The target was the MOSC domain-containing protein from Wenzhouxiella sp.

Target sequence: MLKYVSLLETRAGGGSRQTGARLKDDGTILIEGHDLGPGVDVFLGAGMTEYEWALSIKPPGVRALKMALACDDDVLAALGQRFSGDASADLQPFLDSNDVPYEFWSRLGE

Starting minibinder sequence: MRRRRRRRYIELTMTRTIDENGNITIDIIVRYYSEDDNTLTITLKFVRFPNDSGRRFRPREFYFTYTDDEEVISLVLNYVFLRVRRLQ

Predicted complex (target, then binder):
């Protein structure tokens, strides 16, 4: 069973974007993203150059996620298959559409 | 004047929970920080009831601290809007 999967990793134009998912010992899935560079300002404004975020899905939410994915087994492998690259942007909307409980945190900064 | 800015950031926490009756609650806390102690906090709560024919999140609470800095207000509200629009 995978304990980590990379969903997105790009480097271009003086910036970078990274997204990964990990399975914690308590069964929580933690999905984290880090965006750096001038592209952050283009989408979020105000001279900001750093965007960090995290989604935390506790075990009851992981069960709901597995049902939404039709996944019996390796949930991180399923996430990697469905939400890698450009598709990584669809992950949070997928959670919302399927009423998967989660906690989201983000920080937009200079 | 525009050559150098004070360091600034915005933090947001959004928690989506489901209770035993099927009510979905979304709690959002947004905080703006700067090096010159200019701060703004916005707290929002939305609820979607399982039997609501509209199937929409309804506002329950809204709280914020005051600032007269229009740029800060606009920045934070735009950031909040990016998250609130996803409630549908």
């Amino acid at each position: 069973m995978l304990k980590y999967v990379s969903l997105l990793e790009t480097r271009a134009g003086g910036g970078s974007r990274q997204t990964g998912a990990r399975l914690k010992d308590d069964g929580t899935i933690l999905i984290e993203g880090h965006d750096l560079g001038p592209g952050v300002d283009v989408f979020l404004g105000a001279g900001m150059t750093e965007y960090e975020w995290a989604l935390s899905i506790k075990p009851p939410g992981v069960r709901a996620l597995k049902m939404a994915l039709a996944c019996d087994d390796d949930v991180l492998a399923a996430l990697g298959q469905r939400f890698s690259g450009d598709a990584s942007a669809d992950l949070q909307p997928f959670l919302d559409s399927n009423d998967v409980p989660y906690e989201f945190w983000s920080r937009l900064g200079e | 004047m525009r050559r150098r800015r004070r360091r600034r950031y915005i933090e947001l926490t959004m928690t989506r929970t489901i209770d035993e009756n099927g009510n979905i609650t979304i709690d959002i806390i947004v905080r703006y920080y700067s090096e010159d102690d200019n701060t703004l906090t916005i707290t929002l709560k939305f609820v979607r009831f399982p039997n609501d024919s509209g199937r929409r999140f309804r506002p329950r609470e809204f709280y914020f601290t005051y600032t007269d800095d229009e740029e800060v207000i606009s920045l934070v509200l735009n950031y909040v809007f990016l998250r609130v629009r996803r409630l549908q």

All structures and binding effects here are computed estimates that await experimental confirmation.

## Design 1

With Arg7 to His and Glu11 to Val on the binder, predicted affinity roughly matched that of the starting design, which remained the reference. Loop position 7 only grazed target Glu110 either way, and Val11 lay against target Trp105 and Arg107 as the glutamate had.

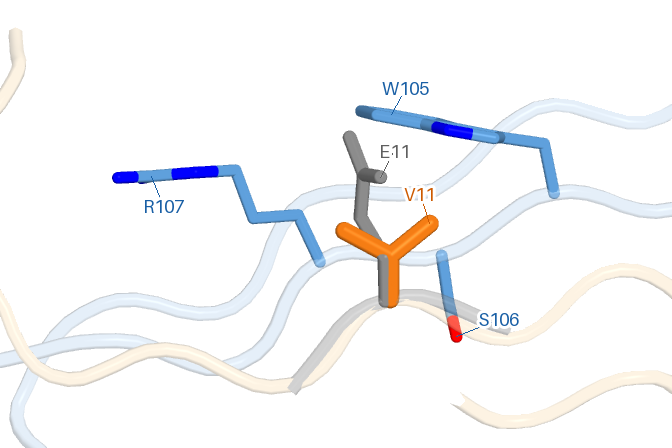
Glu11 to Val, with the old side chain gray, the new one orange, and target Trp105, Ser106 and Arg107 blue. Each close-up shows one of several predicted models, with close polar atoms joined by dashes; the description keeps to bonds found in a majority of the models.

## Design 2

Met14 to Leu and Arg83 to His yielded a tighter predicted binder, which became the reference. Leu14, in the first strand, kept methionine's contacts with target Tyr102 and Phe104. On the binder's helix, His83 still met target Phe104 and Tyr51 but traded a hydrogen bond to Gln92 for one to Ser106. Either change could have supplied the gain.

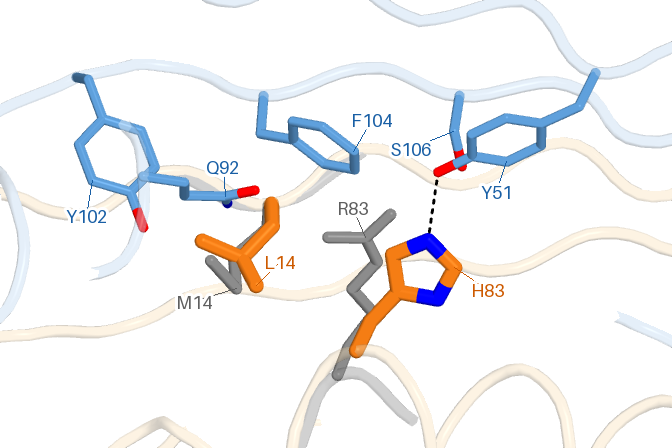
Met14 to Leu and Arg83 to His, with target Tyr51, Gln92, Tyr102, Phe104 and Ser106.

## Design 3

Against the reference, the variant with Thr13 to Lys and Arg16 to Val was predicted to bind tighter. Lys13 added a salt bridge to target Glu103. Val16 gave up arginine's bridges to target Asp96 and Asp99, kept Tyr102 and gained nonpolar contact with Pro101. Binder Arg55 also acquired a hydrogen bond to the backbone of target Ser97. Both changes entered the reference, their separate contributions unknown.

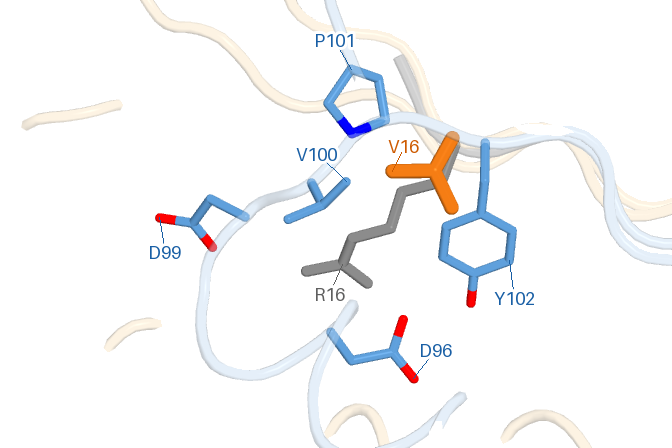
Arg16 to Val, with target Asp96, Asp99, Pro101 and Tyr102.

## Design 4

With Val16 to Asn and Arg55 to Lys, predicted affinity decreased. Asn16 hydrogen-bonded to target Asp96 but left Pro101, while Lys55 lost arginine's bonds to target Ser97 and Asp99. Binder Lys13 also parted from target Glu103. The new hydrogen bond apparently could not offset these losses.

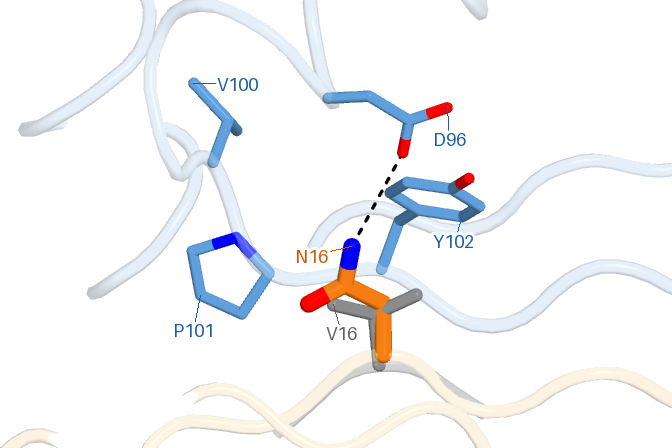
Val16 to Asn, with target Asp96, Pro101 and Tyr102.

## Design 5

Arg8 to Tyr, Leu14 to Met and Leu75 to Phe yielded a binder predicted to be about equivalent to the reference. Tyr8 kept target Met48 but lost Ala46 and Glu110, and Met14 lost target Tyr102. The larger Phe75 reached target Leu108, perhaps compensating. None of the changes was kept.

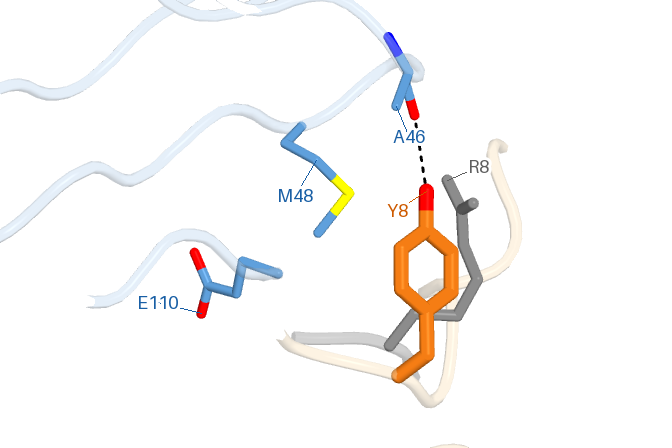
Arg8 to Tyr, with target Ala46, Met48 and Glu110.

## Design 6

Compared with the reference, Val16 to Ile with Ile24 to Thr bound more weakly in the prediction. Ile16 made the same contacts as valine, but the smaller, polar Thr24 in the second strand scarcely reached target Asp99. Binder Arg8 also stopped packing against target Glu110. Reduced packing may explain the decline.

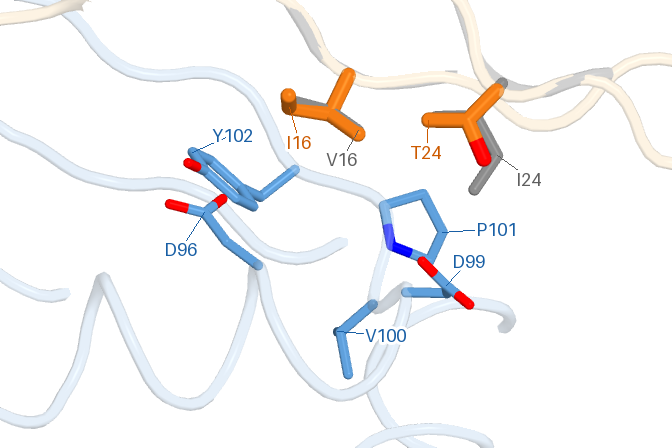
Val16 to Ile and Ile24 to Thr, with target Asp99, Pro101 and Tyr102.

## Design 7

With Ile24 to Arg and Arg55 to Asn, computed affinity fell. Arg24 left target Asp99 for a salt bridge with Asp96. The short, neutral Asn55 lost its hold on target Ser97 and Asp99, and binder Val16 slipped off target Pro101. As in design 4, a bond to Asp96 seemed a poor trade for these contacts.

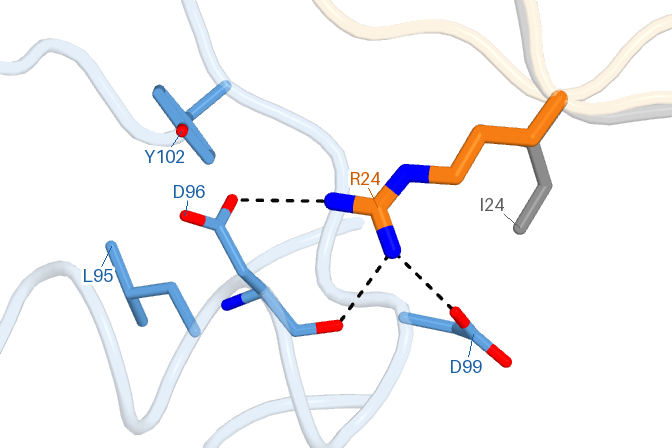
Ile24 to Arg, with target Leu95, Asp96, Asp99 and Tyr102.

## Design 8

Arg7 to Thr and Tyr9 to Phe yielded a binder modelled as on a par with the reference, which stayed in place. Position 7 remained peripheral. Phe9 rested on target Arg107 and also Gly109, suggesting that the tyrosine hydroxyl was dispensable.

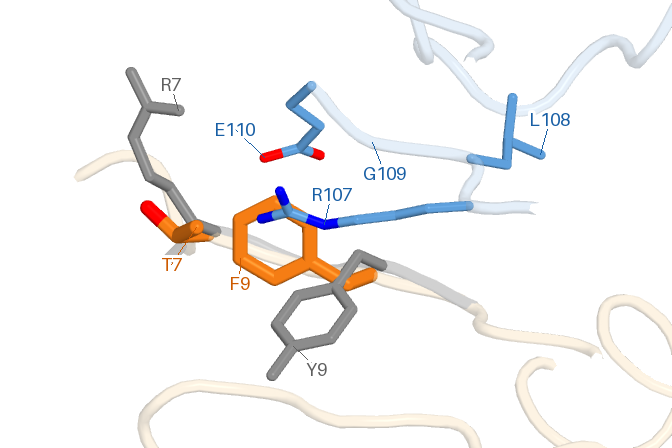
Tyr9 to Phe and Arg7 to Thr, with target Arg107, Gly109 and Glu110.

## Design 9

Set against the reference, Leu82 to Tyr with His83 to Val was predicted to bind far more weakly. Tyr82 found target Phe43, where leucine had only brushed Leu44. In the reference, His83 leaned on target Phe104, though without its earlier hydrogen bonds, and Val83 made no lasting contact. Losing that ring packing may have been costly, and valine also tends to suit helices poorly.

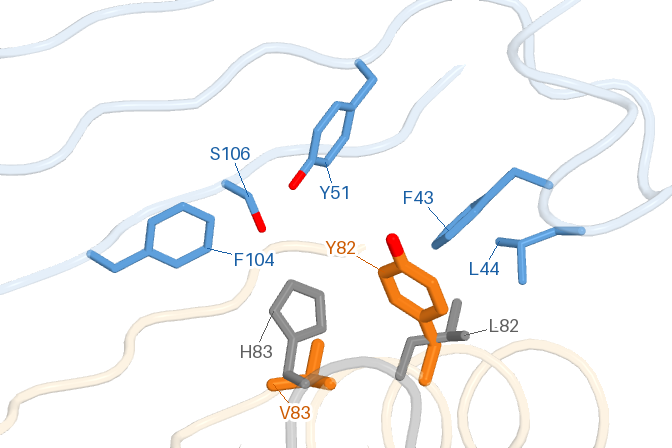
Leu82 to Tyr and His83 to Val, with target Phe43, Leu44 and Phe104.

## Design 10

With Glu11 to Arg, Leu14 to Gly and Leu82 to Ile, predicted affinity dropped sharply. The binder could not be placed reliably, so its new contacts were unknown. Gly14 would remove the side chain that covered target Tyr102 and Phe104 and could loosen the strand, while Arg11 might repel target Arg107.

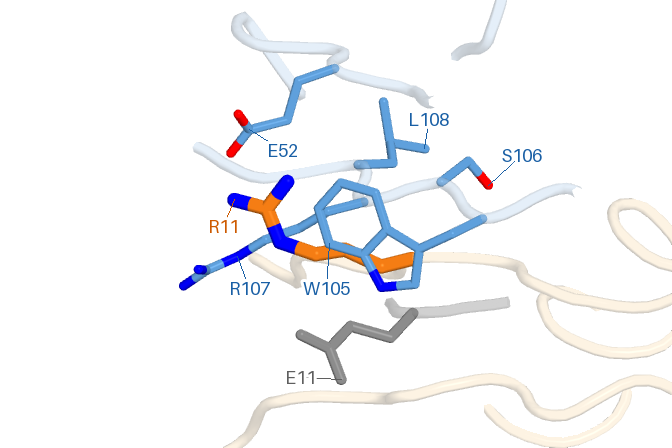
Glu11 to Arg, overlaid on the reference's pose, with target Glu52, Trp105 and Arg107.

## Design 11

Leu12 to Phe and Thr15 to Glu yielded a looser predicted binder. Phe12 kept the packing with target Phe104 and the backbone bond to Ser106, and position 15 still only skimmed target Tyr102 and Glu103. The contacts did not explain the loss.

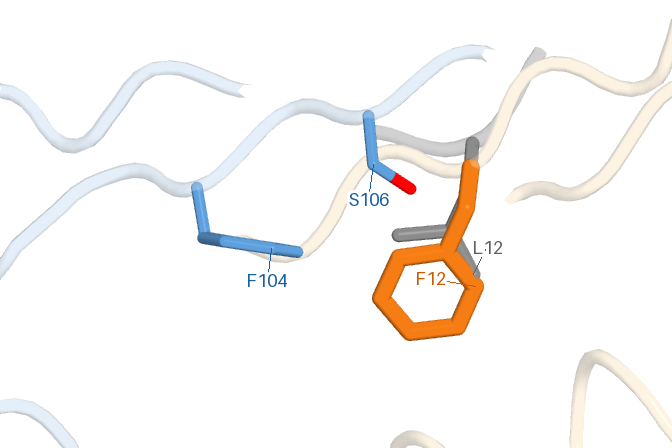
Leu12 to Phe, with target Phe104 and Ser106.

## Design 12

Versus the reference, the variant with Lys13 to Val, Val16 to Tyr and His83 to Leu was computed to bind much more weakly. Tyr16 spread across target Asp99 through Tyr102, but Val13 could not form the salt bridge to target Glu103, and Leu83 hardly reached target Phe104. Binder Arg55 also lost its bond to target Ser97. These losses plausibly outweighed the broader contact.

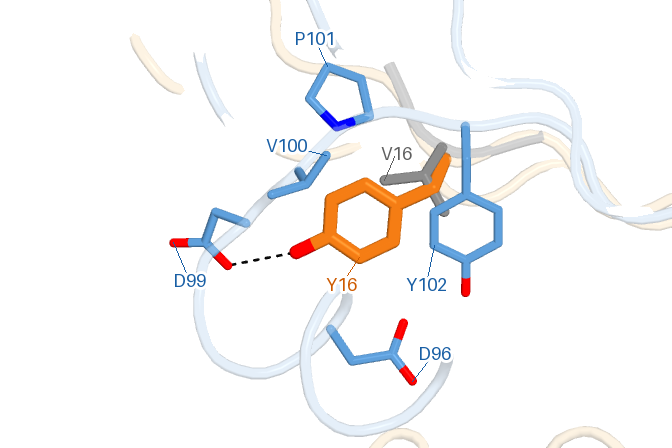
Val16 to Tyr, with target Asp99, Val100, Pro101 and Tyr102.

## Design 13

With Leu14 to Gln and Arg86 to Gln, modelled affinity decreased greatly. Gln14 stayed on target Phe104 but replaced packing against Tyr102 with a hydrogen bond. Gln86 lost the loop's salt bridge to target Asp96. Placing a polar amide among aromatic rings, removing the charge, or both could have been responsible.

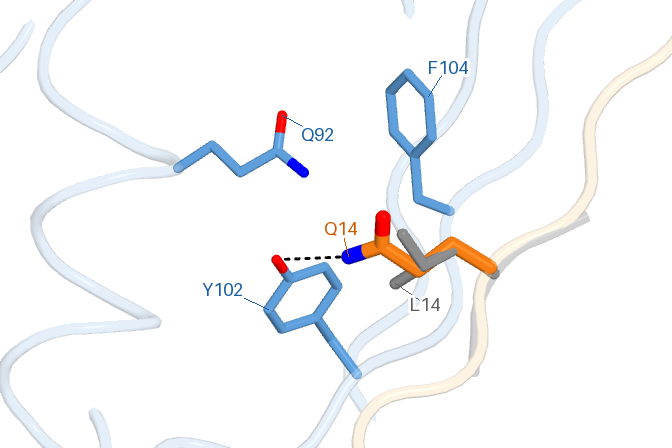
Leu14 to Gln, with target Gln92, Tyr102 and Phe104.

## Design 14

Arg48 to Tyr and Leu75 to Ile gave a binder predicted to hold the target more loosely. Ile75 still touched target Ala46. However, target Asp99 lost its salt bridges to both position 48, in the binder's third strand, and binder Arg55, which seemed the likelier cause. Arg55 also released target Ser97, and binder Arg8 lost packing with target Glu110.

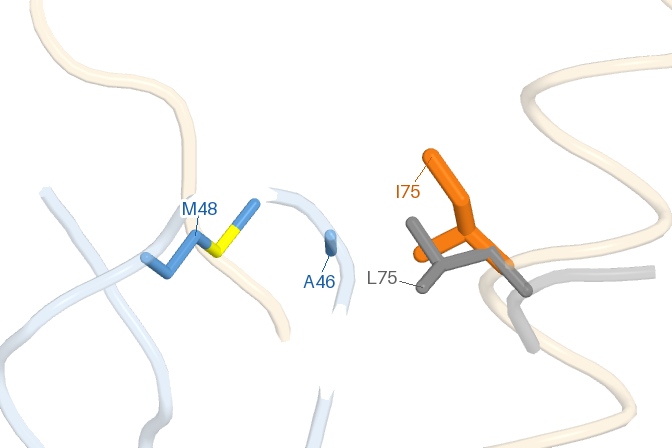
Leu75 to Ile, with target Ala46 and Met48.

## Design 15

Relative to the reference, the variant with Glu35 to Ala, Pro59 to Leu and Leu87 to Phe was predicted to bind tighter. Phe87, near the binder's C-terminus, settled against target Asp96, whereas leucine had made no stable contact. Positions 35 and 59 had no lasting target contact before or after, though they could have acted through the fold. All three changes entered the reference.

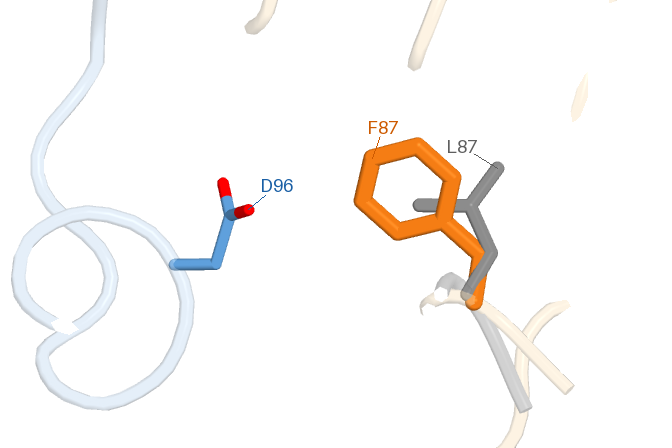
Leu87 to Phe, with target Asp96.

## Design 16

With Leu12 to Glu and Arg48 to Glu, predicted affinity decreased. Glu12 kept leucine's contacts but brought a charge against target Phe104, and Glu48 lost the bridge to target Asp99. Other contacts shifted too, with binder Tyr79 leaving target Tyr51. Carboxylates probably suited neither the aromatic patch nor the acidic loop.

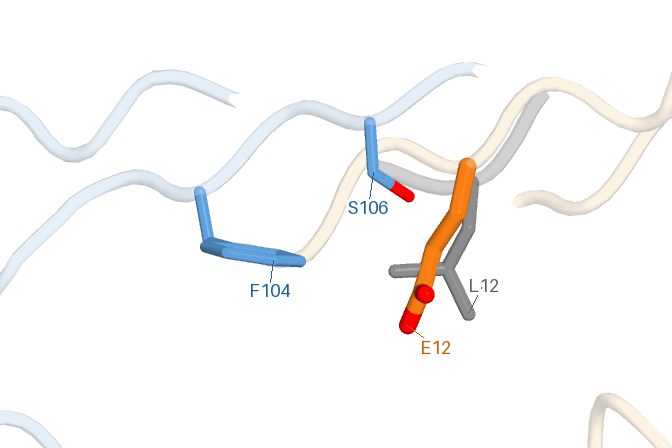
Leu12 to Glu, with target Phe104 and Ser106.

## Design 17

Ile18 to Val and Asp69 to Glu yielded about the same predicted binding as the reference, and neither was kept. Position 18 moved its packing from target Asp99 to Pro101, apparently an even trade. Loop position 69 had no consistent partner on the target in either form.

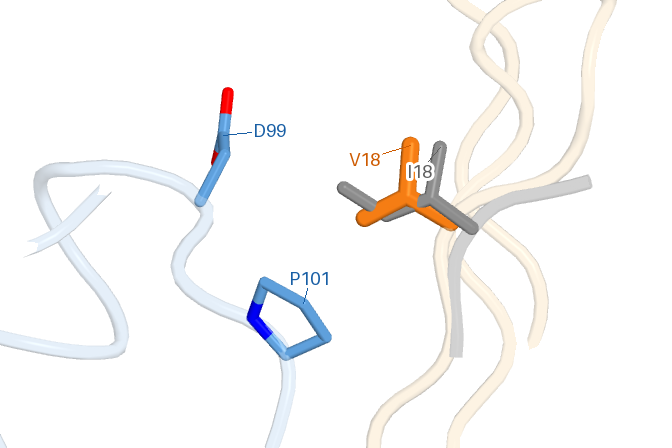
Ile18 to Val, with target Asp99 and Pro101.

## Design 18

Against the reference, the variant with Leu14 to Asn, Val16 to Leu and Leu75 to Ile was predicted to bind more weakly. Asn14 added hydrogen bonds to target Gln92 and Tyr102, Leu16 added packing with target Asp96 and Asp99, and Ile75 stayed on target Ala46. Among other shifts, binder Arg8 lost a hydrogen bond to target Glu110. The mostly richer contacts did not explain the decline, although burying a polar group at position 14 might.

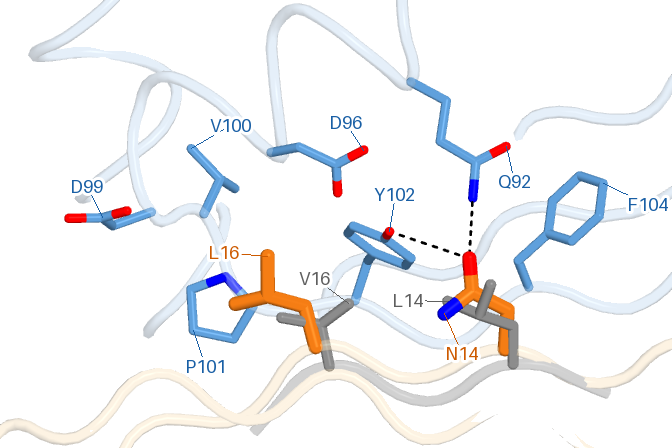
Val16 to Leu and Leu14 to Asn, with target Gln92, Asp96, Asp99, Tyr102 and Phe104.

## Overall result

Design 15 was the best, with far better predicted binding than the start. It carried Thr13 to Lys, Met14 to Leu, Arg16 to Val, Glu35 to Ala, Pro59 to Leu, Arg83 to His and Leu87 to Phe.

Final sequence: MRRRRRRRYIELKLTVTIDENGNITIDIIVRYYSADDNTLTITLKFVRFPNDSGRRFRLREFYFTYTDDEEVISLVLNYVFLHVRRFQ

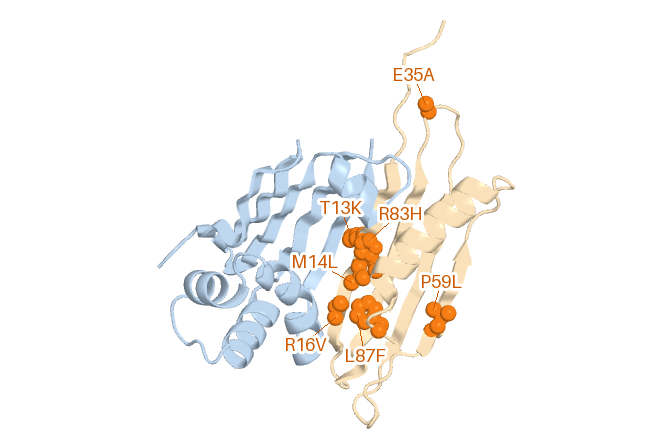
The final complex, with the target pale blue, the binder pale orange and side chains that differ from the start as orange spheres.

The predictions favored a binder whose backbone at positions 8, 10, 12, 14 and 16 paired with the target from Glu110 back to Tyr102. Side-chain preferences were inferences, since changes always came in groups. The favored strand had leucines at 12 and 14 against target Phe104, a compact nonpolar valine at 16 against Pro101 and Tyr102, and lysine at 13 opposite Glu103. The binder's helix supplied rings, with Tyr79 on target Tyr51 and Leu108, and His83 on Phe104.

Around the target's acidic patch, the predictions favored binder arginines at 48 and 55 for Asp99 and at 86 for Asp96, supported by packing from binder Ile24 and Phe87. Binder positions 7, 9, 18 and 69 tolerated the changes tried. The predictions disfavored designs with glycine or a polar amide at 14, phenylalanine or glutamate at 12, an aliphatic residue at 83, or a replacement for any of those arginines, even when new contacts formed elsewhere.